Biochemist: The target is a serine protease from Paenibacillus, with this sequence: MRADHVTMKGLCCGLLALAILWGATPSAAHAADPVTMKAVNIDGKVYVQAEAIQNRFGGEGKYNPKTQTYSYTPNDVAAVIQKVSPSVVSIVHMEKKEDGEEWSLSHGTGVVLRQDGWIVTNAHVLEGALDPHVVTSDGTVYSVKKWYADEAIDLAILQIKASGLKPLAFMKEAPQVGDPVVVMGTPNSMLLRNSVTAGIVSGIERAVDFLGYGYKVIQTDAAINHGNSGGPLINMKGEVIGINTLKLPDEGVDNMGFAIPADTVEMAIRHFMNYGKIKRADLGLELEEHWAASDGRPGAEPLQVMAVRSAAAKKAGIREGDVLYAINGRQVMTMTDVNEALKLRLPGQRVSLTMQSDGDLVQRPITLVEG

The starting minibinder is: MTERERITLASIEEMKKQKTKKDVMKIIVKLMRQIAQVDPDDPYAGKNTIKLSPESLNEILEIYKSKPD

Computed backbone of the complex, before any changes:
């Protein structure tokens, strides 16, 4: 390997090959794909079930047998709010600030996950909390029985002893830029301003470092503030596409909001439920992004191995100065890409790394360790 | 005395009468709601925190801690 990792990253033949493969494989699920529905052809006329319209787009449909007409009303923001409000809760507590001199009465927003009282929120809502309580949409107050939190992605789940709560469904597919969204916060009984806002998905490929961990986030132009942080980012069907998060500046919310995507939230929930924490799979490597990427320039450069920390990585033959291009065929260019590639993996599982080692392009199977 | 201060003092007296931490917490929630309604120019509007005087907050904490679960 050349002694200057900038030169190695910029001159690597694997970069050209990976860039060609990457450019040839667009994300078909998110690039202007048409909506499809089951249909039948009867005498040259194509029919779909009226229910399929509601299932795909949300809203309400009603058949009038007297007029033989079907009326379809799309959801507007008000309809989404009304549908979702029973599933949005307030989390309240008293806390003493670390500067030591002042107490505050604090609240945050949460989302009902299960009828039996599981709720998701941000970790920072519970930070320093003394005996937190949940206030449901009908004003009922519950003691929190237990919670699990992960500060690196600012997520937590908590449990109350309740029944008959109305959970929200998570959107199964990734959202697309331009999708209309509603941001829901604390029910209006606690905060009266800016708890519900609307906008669009403005970005889905961004990684932001202020979350303490490099996963991709959803960016929105809907206002995110203290009144709606920890609450849901919602599509027009009333499905959760993410959990709103940010550490807000003292002067309030800028015109840019972020949410933890539904797939990341669901991963966290599964880990909390199964293990009481997020068990992160890790390569056991110290990786460095190319200096051009570190300076905020567009980077096509791969990741350089700066140290090999795990026995599994040493046994796989990985050495300092090796270059990482892909994990299980998925191209990685940044630490965020690595984290996303491992997000659904567990420690002890195996992946294959596409690497350059001593000028050779190699595949190295590796057992993941816990991070 | 401000309306915020009057509501706070009344809530503190009601908290003293409660038997459990849960019942005190219900009054804390009610207080937060009332304060949010009477001070629309609160510099913390749109934030998840409501400030009271250090004296009032310390008294609320002492009452809360004094009650059984």
């Amino acid at each position: 390997m050349r002694a200057d990792h900038v030169t190695m990253k910029g001159l690597c033949c694997g970069l050209l090959a990976l860039a060609i493969l990457w450019g040839a494989t667009p994300s078909a699920a998110h690039a202007a794909d048409p909506v499809t529905m089951k249909a039948v052809n009867i005498d040259g006329k194509v029919y779909v079930q009226a229910e399929a319209i509601q299932n795909r787009f949300g809203g309400e449909g009603k058949y009038n047998p007297k007029t033989q007409t079907y009326s379809y009303t799309p959801n507007d923001v008000a309809a989404v709010i009304q549908k979702v409000s029973p599933s949005v809760v307030s989390i309240v507590h008293m806390e003493k600030k670390e500067d030591g001199e002042e107490w505050s009465l604090s609240h945050g927003t949460g989302v009902v996950l299960r009828q039996d009282g599981w709720i998701v929120t941000n970790a920072h809502v519970l930070e320093g909390a003394l005996d937190p309580h949940v206030v449901t949409s009908d004003g009922t107050v519950y003691s929190v029985k237990k919670w699990y939190a992960d500060e690196a992605i600012d997520l937590a789940i908590l449990q109350i002893k309740a029944s008959g709560l109305k959970p929200l469904a998570f959107m199964k597919e990734a959202p697309q830029v331009g999708d209309p969204v509603v941001v829901m916060g604390t029910p209006n009984s606690m905060l009266l301003r800016n708890s519900v806002t609307a906008g669009i998905v403005s970005g889905i490929e961004r990684a932001v470092d202020f979350l303490g961990y490099g996963y991709k986030v959803i960016q929105t132009d809907a206002a995110i503030n203290h009144g709606n942080s920890g609450g849901p980012l919602i599509n027009m069907k009333g499905e959760v596409i993410g959990i709103n998060t940010l550490k807000l500046p003292d002067e309030g919310v800028d015109n840019m909001g972020f949410a933890i995507p539904a797939d990341t939230v669901e991963m966290a929930i599964r880990h909390f439920m199964n293990y009481g924490k997020i068990k992160r799979a890790d390569l056991g490597l110290e990786l460095e992004e190319h200096w051009a990427a570190s300076d905020g320039r567009p980077g096509a450069e791969p990741l350089q191995v700066m140290a090999v920390r795990s026995a599994a990585a040493k046994k796989a033959g990985i050495r300092e100065g090796d270059v990482l291009y892909a994990i299980n065929g998925r191209q990685v260019m940044t630490m965020t890409d690595v984290n996303e590639a491992l997000k659904l993996r567990l420690p002890g599982q195996r992946v294959s790394l596409t690497m350059q080692s001593d000028g050779d392009l190699v595949q190295r199977p590796i057992t993941l360790v816990e991070g | 005395m401000t309306e915020r201060e009057r509501i706070t003092l009344a809530s503190i007296e009601e908290m003293k009468k409660q038997k459990t931490k849960k019942d005190v917490m219900k009054i804390i929630v009610k207080l937060m709601r009332q304060i949010a309604q009477v001070d629309p120019d609160d510099p913390y509007a749109g934030k998840n925190t409501i400030k009271l005087s250090p004296e009032s907050l310390n008294e609320i904490l002492e009452i809360y801690k004094s009650k059984p679960d």

All structures and binding effects here are computed rather than measured.

The first mutant combines A45T and L52F. The binder's A45 has no steady target contact, and its loop residue L52 only grazes the target's L105. How does it bind compared with the starting design, our reference?

Structural biologist: It is predicted to bind more weakly. No reliable pose emerges, so I cannot describe new contacts, and neither mutation can be blamed alone.

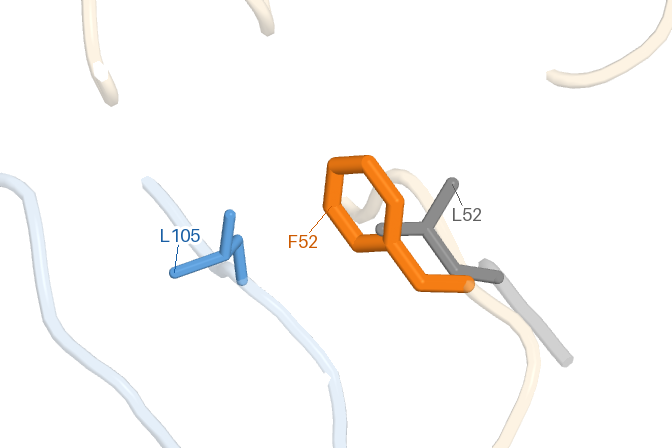
L52F beside the target's L105, with the old side chain gray, the new one orange and the target residue blue. In every panel, a dashed line is a polar contact in that particular model; the description keeps to bonds found in a majority of the models.

Biochemist: Next come A45L and L57K. A45 in helix 3 has no steady partner, while L57 in helix 4 rests on the target's strand residues W103, S104 and L105. Does the target get a stronger partner?

Structural biologist: No, an equivalent one by prediction, so the reference stays. L45 brushes the target's H107, L192 and R193. K57 still leans on W103, hydrogen bonds to its backbone and forms a salt bridge with the target's E102. These polar contacts may offset the packing lost at S104 and L105, though the mutations could also mask each other.

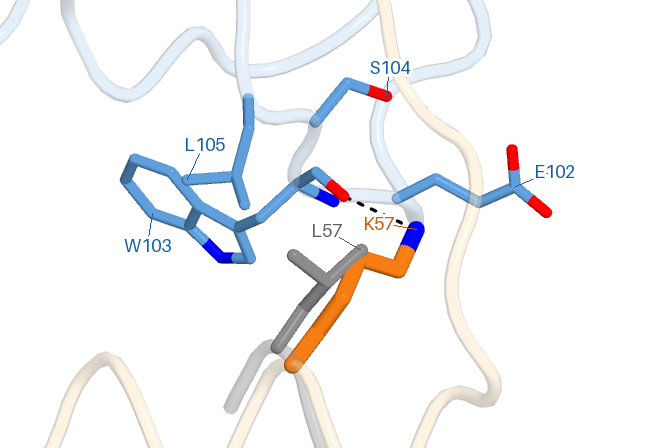
L57K with the target's E102, W103, S104 and L105.

Biochemist: The binder's loop residue N48 lies against the target's H107 and H226, hydrogen bonding to the H107 backbone through both its backbone and its side chain. In what direction, if any, does N48G move binding?

Structural biologist: Predicted binding stays about where it is, and the mutation is not kept. Glycine gives up the side-chain contacts but retains the backbone bond to H107, which may suffice in this setting.

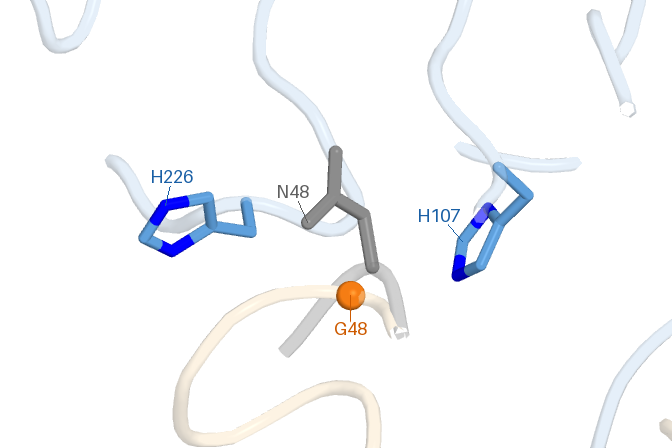
N48G with the target's H107 and H226.

Biochemist: Now A45L is paired with K65E, in helix 4. Neither original residue touches the target steadily. Does this mutant bind less or more avidly than the reference?

Structural biologist: More avidly, the prediction says, and it becomes the reference with both mutations. L45 still has no steady contact, and E65 only skims the target's L130, so the contacts don't explain the gain. Neither mutation can take the credit alone.

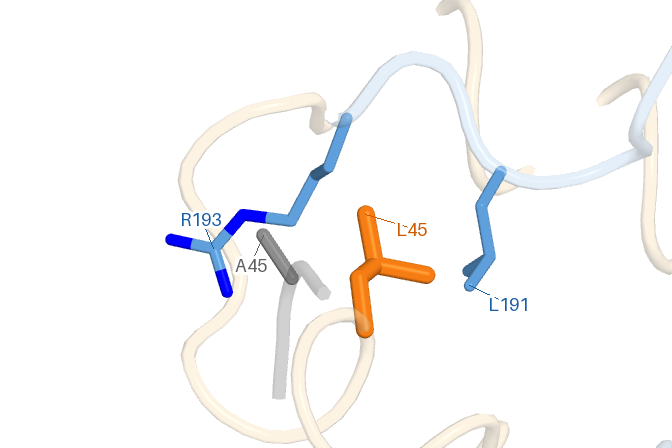
A45L with the target's L191 and R193.

Biochemist: In this reference, N48 keeps its earlier contacts, and its side chain also hydrogen bonds to the backbone of the target's H226 and G227. How does N48G look for binding here?

Structural biologist: Poor; modelled binding deteriorates, and N48 stays. Glycine again holds only the backbone bond to H107. Asparagine now bridges a target strand and a target loop, so there is probably more to lose. The same mutation can have different costs in different backgrounds.

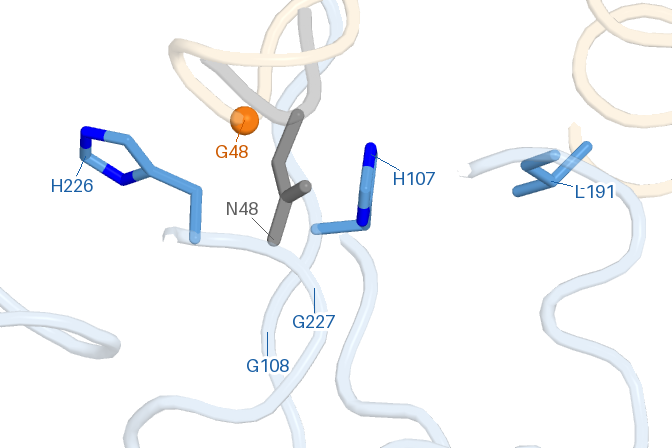
N48G with the target's H107, H226 and G227.

Biochemist: M32 in the binder's helix 2 lies across the target's L105, S106 and H107. Is M32L favourable or unfavourable?

Structural biologist: Unfavourable in the prediction, so it is dropped. The mutant has no dependable pose to inspect. My inference is that leucine, shorter and branched, cannot follow the strand as flexible methionine does.

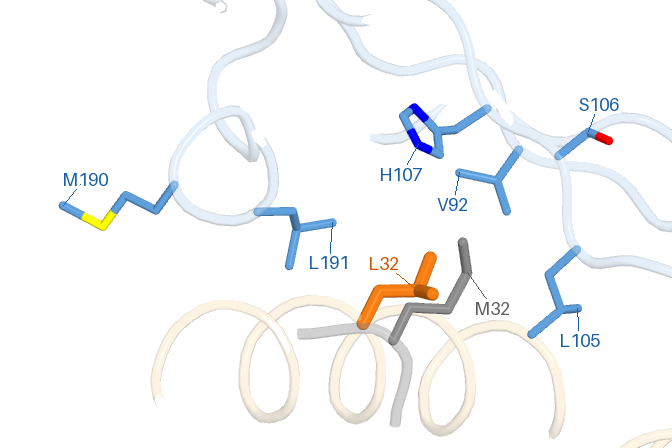
M32L among the target's V92, L105, S106, H107 and M190.

Biochemist: Take M32Y with R33V. M32 covers that same strand, and its neighbour R33 touches the target's loop residue M190. Describe how this mutant binds compared with the reference.

Structural biologist: It is expected to bind more weakly, and neither mutation is kept. Its placement is uncertain. Tyrosine may be too bulky, and valine is generally a poor helix former, but their effects cannot be separated here.

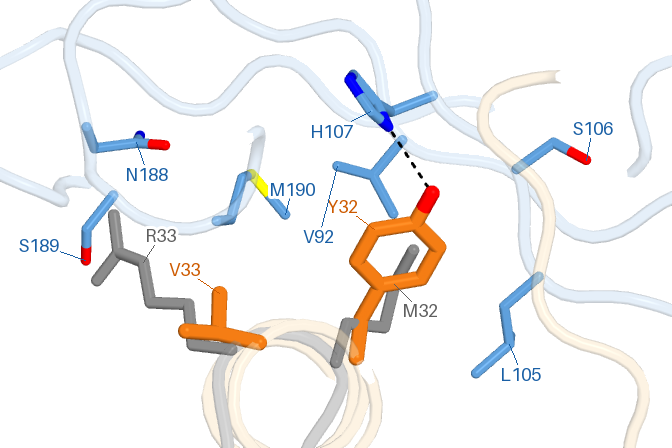
M32Y and R33V with the target's L105, S106, H107, S189 and M190.

Biochemist: The binder's L57 currently sits against the target's W103 and L105. Does L57V make a stronger partner?

Structural biologist: No, a weaker one as computed, leaving the reference unchanged. There is no trustworthy pose, but valine may be too short to reach the strand, and branching next to the backbone could unsettle helix 4.

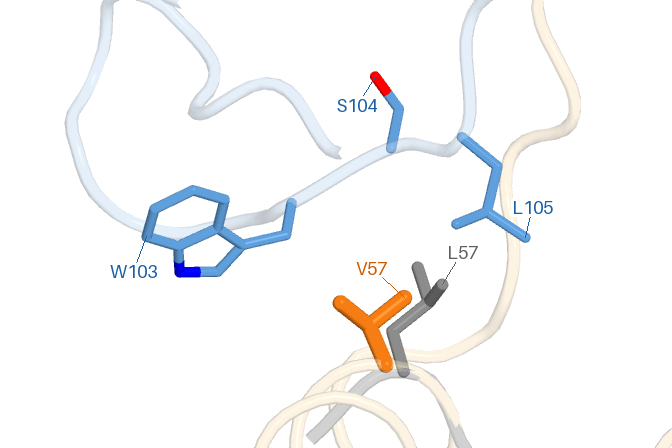
L57V with the target's W103, S104 and L105.

Biochemist: Back to the binder's N48, which links the target's H107, H226 and G227. Which way, if any, does N48H move binding?

Structural biologist: Downward, by prediction, so asparagine remains. Histidine keeps the backbone pairing with H107, and both touches and hydrogen bonds to H226. It lacks asparagine's side-chain bonds to the target backbone, however, which suggests that the ring cannot reproduce the small amide's geometry.

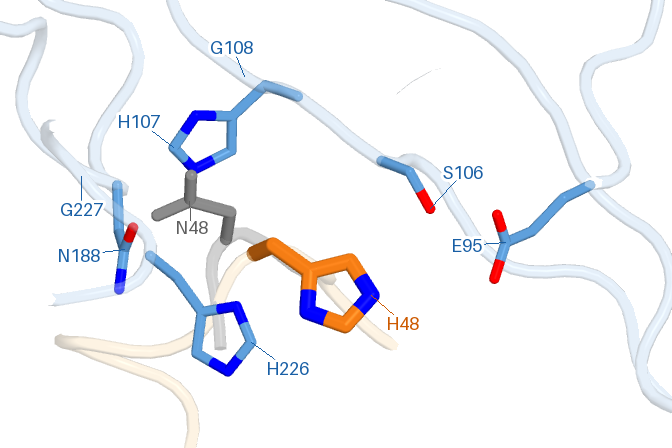
N48H with the target's S106, H107, H226 and G227.

Biochemist: The binder's L52 makes only glancing contact with the target's L105. Does the L52V mutant bind less or more avidly?

Structural biologist: Far less avidly in the prediction, and it is discarded. It has no reliable pose, and such a light original contact doesn't explain so large a loss. Leucine may help shape the binder loop that runs along the target strand.

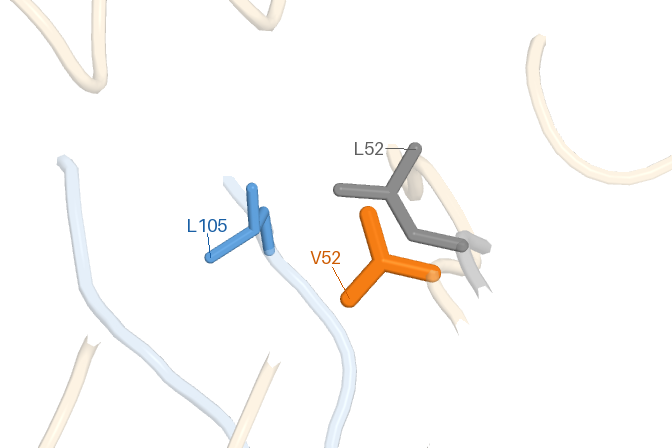
L52V beside the target's L105.

Biochemist: R33 in helix 2 leans on the target's M190. How does R33I look?

Structural biologist: Poor, with predicted binding falling, so R33 stays. Isoleucine still meets M190, but the binder's V29 loses its own contact there. A side chain branched close to the backbone may shift how the helix sits.

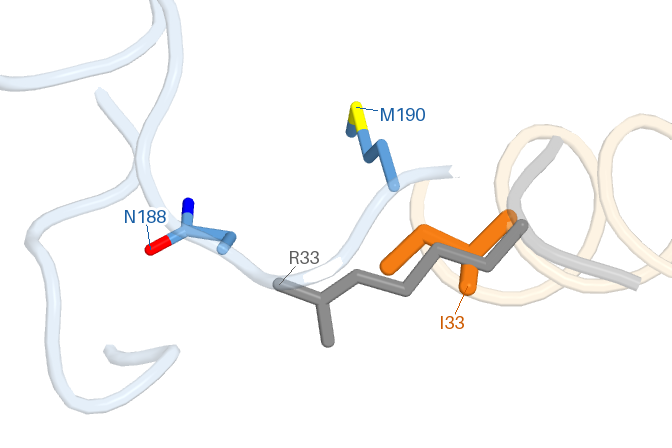
R33I with the target's N188 and M190.

Biochemist: Suppose R33I comes with T49R. R33 touches the target's M190, while T49 in the binder's loop skims the target's S104, L105 and S106. Is the pair favourable or unfavourable?

Structural biologist: Unfavourable as modelled, and the reference holds. I33 now meets the target's L191, and R49 rests on S104. The binder's V29 again loses M190, which may contribute. Whatever T49R does alone, it does not rescue R33I.

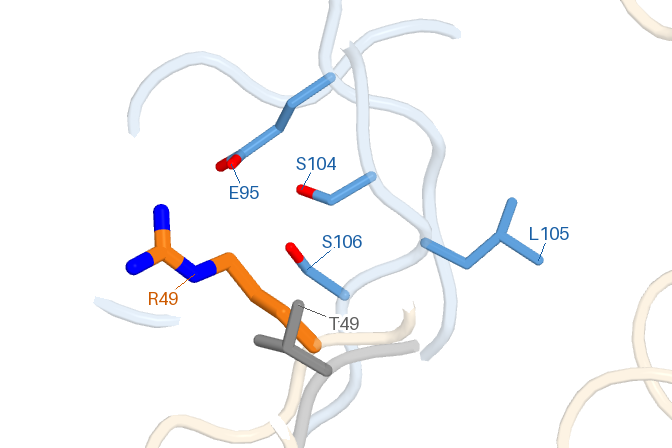
T49R with the target's E95, S104, L105 and S106.

Biochemist: Next is L57M, replacing the leucine that contacts the target's W103 and L105. How does it bind relative to the reference?

Structural biologist: It is predicted to bind far more tightly and becomes the reference. M57 spans W103, S104 and L105. Elsewhere, the binder's L52 settles onto L105, and its K22 onto the target's V141. A long, unbranched, nonpolar chain seems to suit this strand. That would fit valine falling short, and lysine offering reach but less packing.

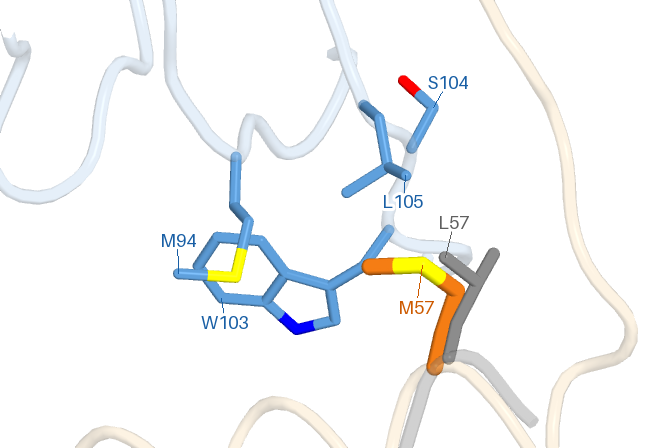
L57M with the target's M94, W103, S104 and L105.

Biochemist: That leaves K22, in helix 2, against the target's V141. Does K22L give the target a stronger partner?

Structural biologist: Yes, a stronger one by prediction, and this mutant is the new reference. L22 contacts both V141 and the target's Y142, while the binder's V29 gains contact with the target's V135. Leucine probably suits this hydrophobic patch because it covers it without bringing along a charge that needs water.

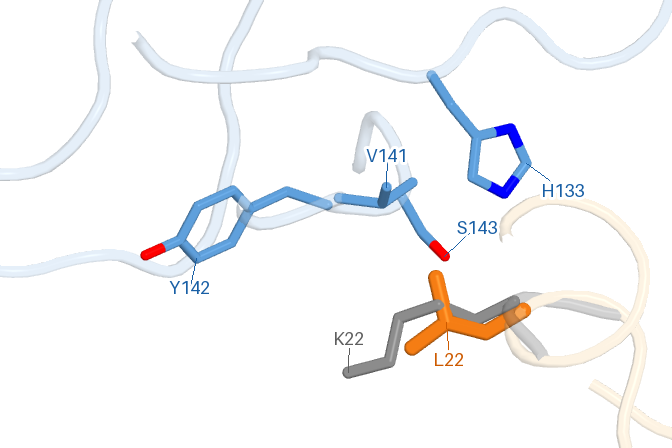
K22L with the target's H133, V141, Y142 and S143.

Biochemist: K47 in the binder's helix 3 lies against the target's H226. Where, if anywhere, does K47S move binding?

Structural biologist: Downward in the computation, so lysine is retained. Serine hardly reaches H226. Lysine's long hydrocarbon stem likely supplies packing that a short polar side chain cannot.

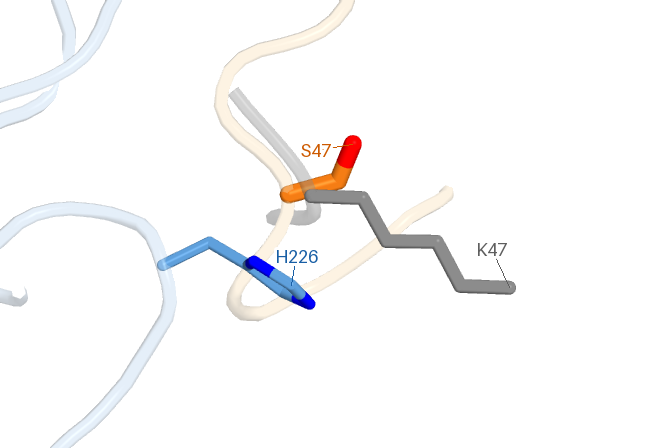
K47S beside the target's H226.

Biochemist: The binder's L45 has no steady target contact. Does the L45F mutant bind less or more avidly?

Structural biologist: Less avidly, as predicted, and it is not kept. Phenylalanine finds no steady contact either, and the binder's N48 loses its hydrogen bond to the backbone of the target's H226. The larger ring may disturb the nearby binder loop.

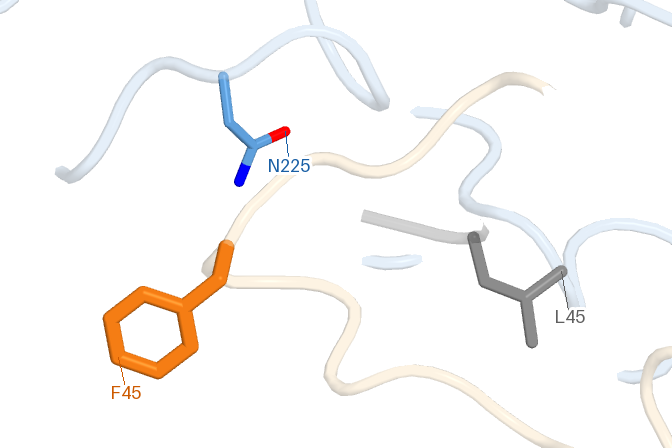
L45F near the target's N225, with the old binder laid onto the new pose.

Biochemist: How does L45M look, replacing that same leucine with no steady partner?

Structural biologist: Poor; computed binding weakens, and leucine stays. Methionine also lacks a steady contact, and the binder's L22 loses touch with the target's Y142. The effect appears indirect, and the contacts don't show how it arises.

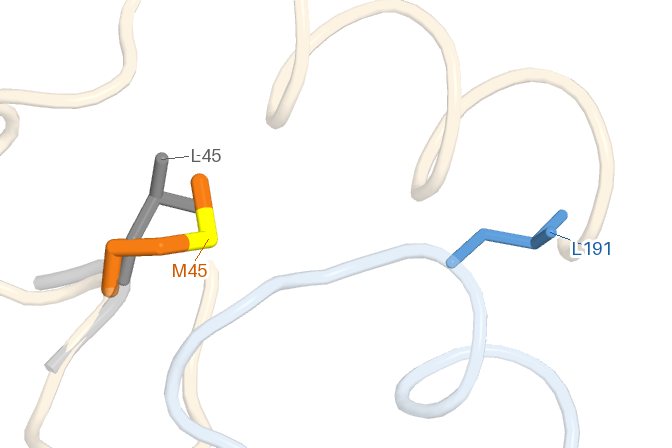
L45M near the target's L191.

Biochemist: Which design ranks highest overall?

Structural biologist: The one carrying K22L, A45L, L57M and K65E, which is predicted to bind far better than the start. Its sequence is: MTERERITLASIEEMKKQKTKLDVMKIIVKLMRQIAQVDPDDPYLGKNTIKLSPESMNEILEIYESKPD

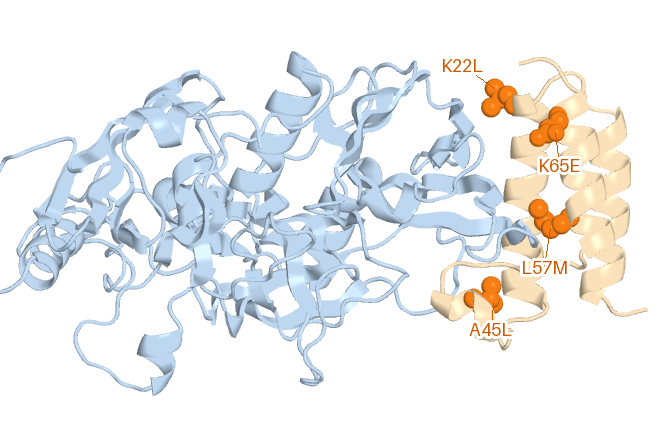
The whole final complex, with the target pale blue, the binder pale orange and the side chains that differ from the start as orange spheres.

Biochemist: What does this target want from a binder?

Structural biologist: The predictions favour nonpolar side chains over its strands, alongside a loop held by hydrogen bonds. In binder helix 2, that means leucine at 22 against the target's V141 and Y142, and methionine at 32 across its L105, S106, H107 and M190. In helix 4, methionine at 57 covers the target's W103 through L105. The binder's M25, I28, V29, L61 and Y64 add packing, although no mutant tests them.

In the binder's loop, N48 and I50 pair backbone to backbone with the target's H107 and L105. The predictions prefer asparagine's small amide at 48, the reach of lysine at 47 to meet the target's H226, and leucine at 52.

They disfavour valine at binder positions 52 and 57, leucine at 32 and isoleucine in place of R33. They also prefer leucine to phenylalanine or methionine at 45, so a position with little or no target contact is not necessarily free to change.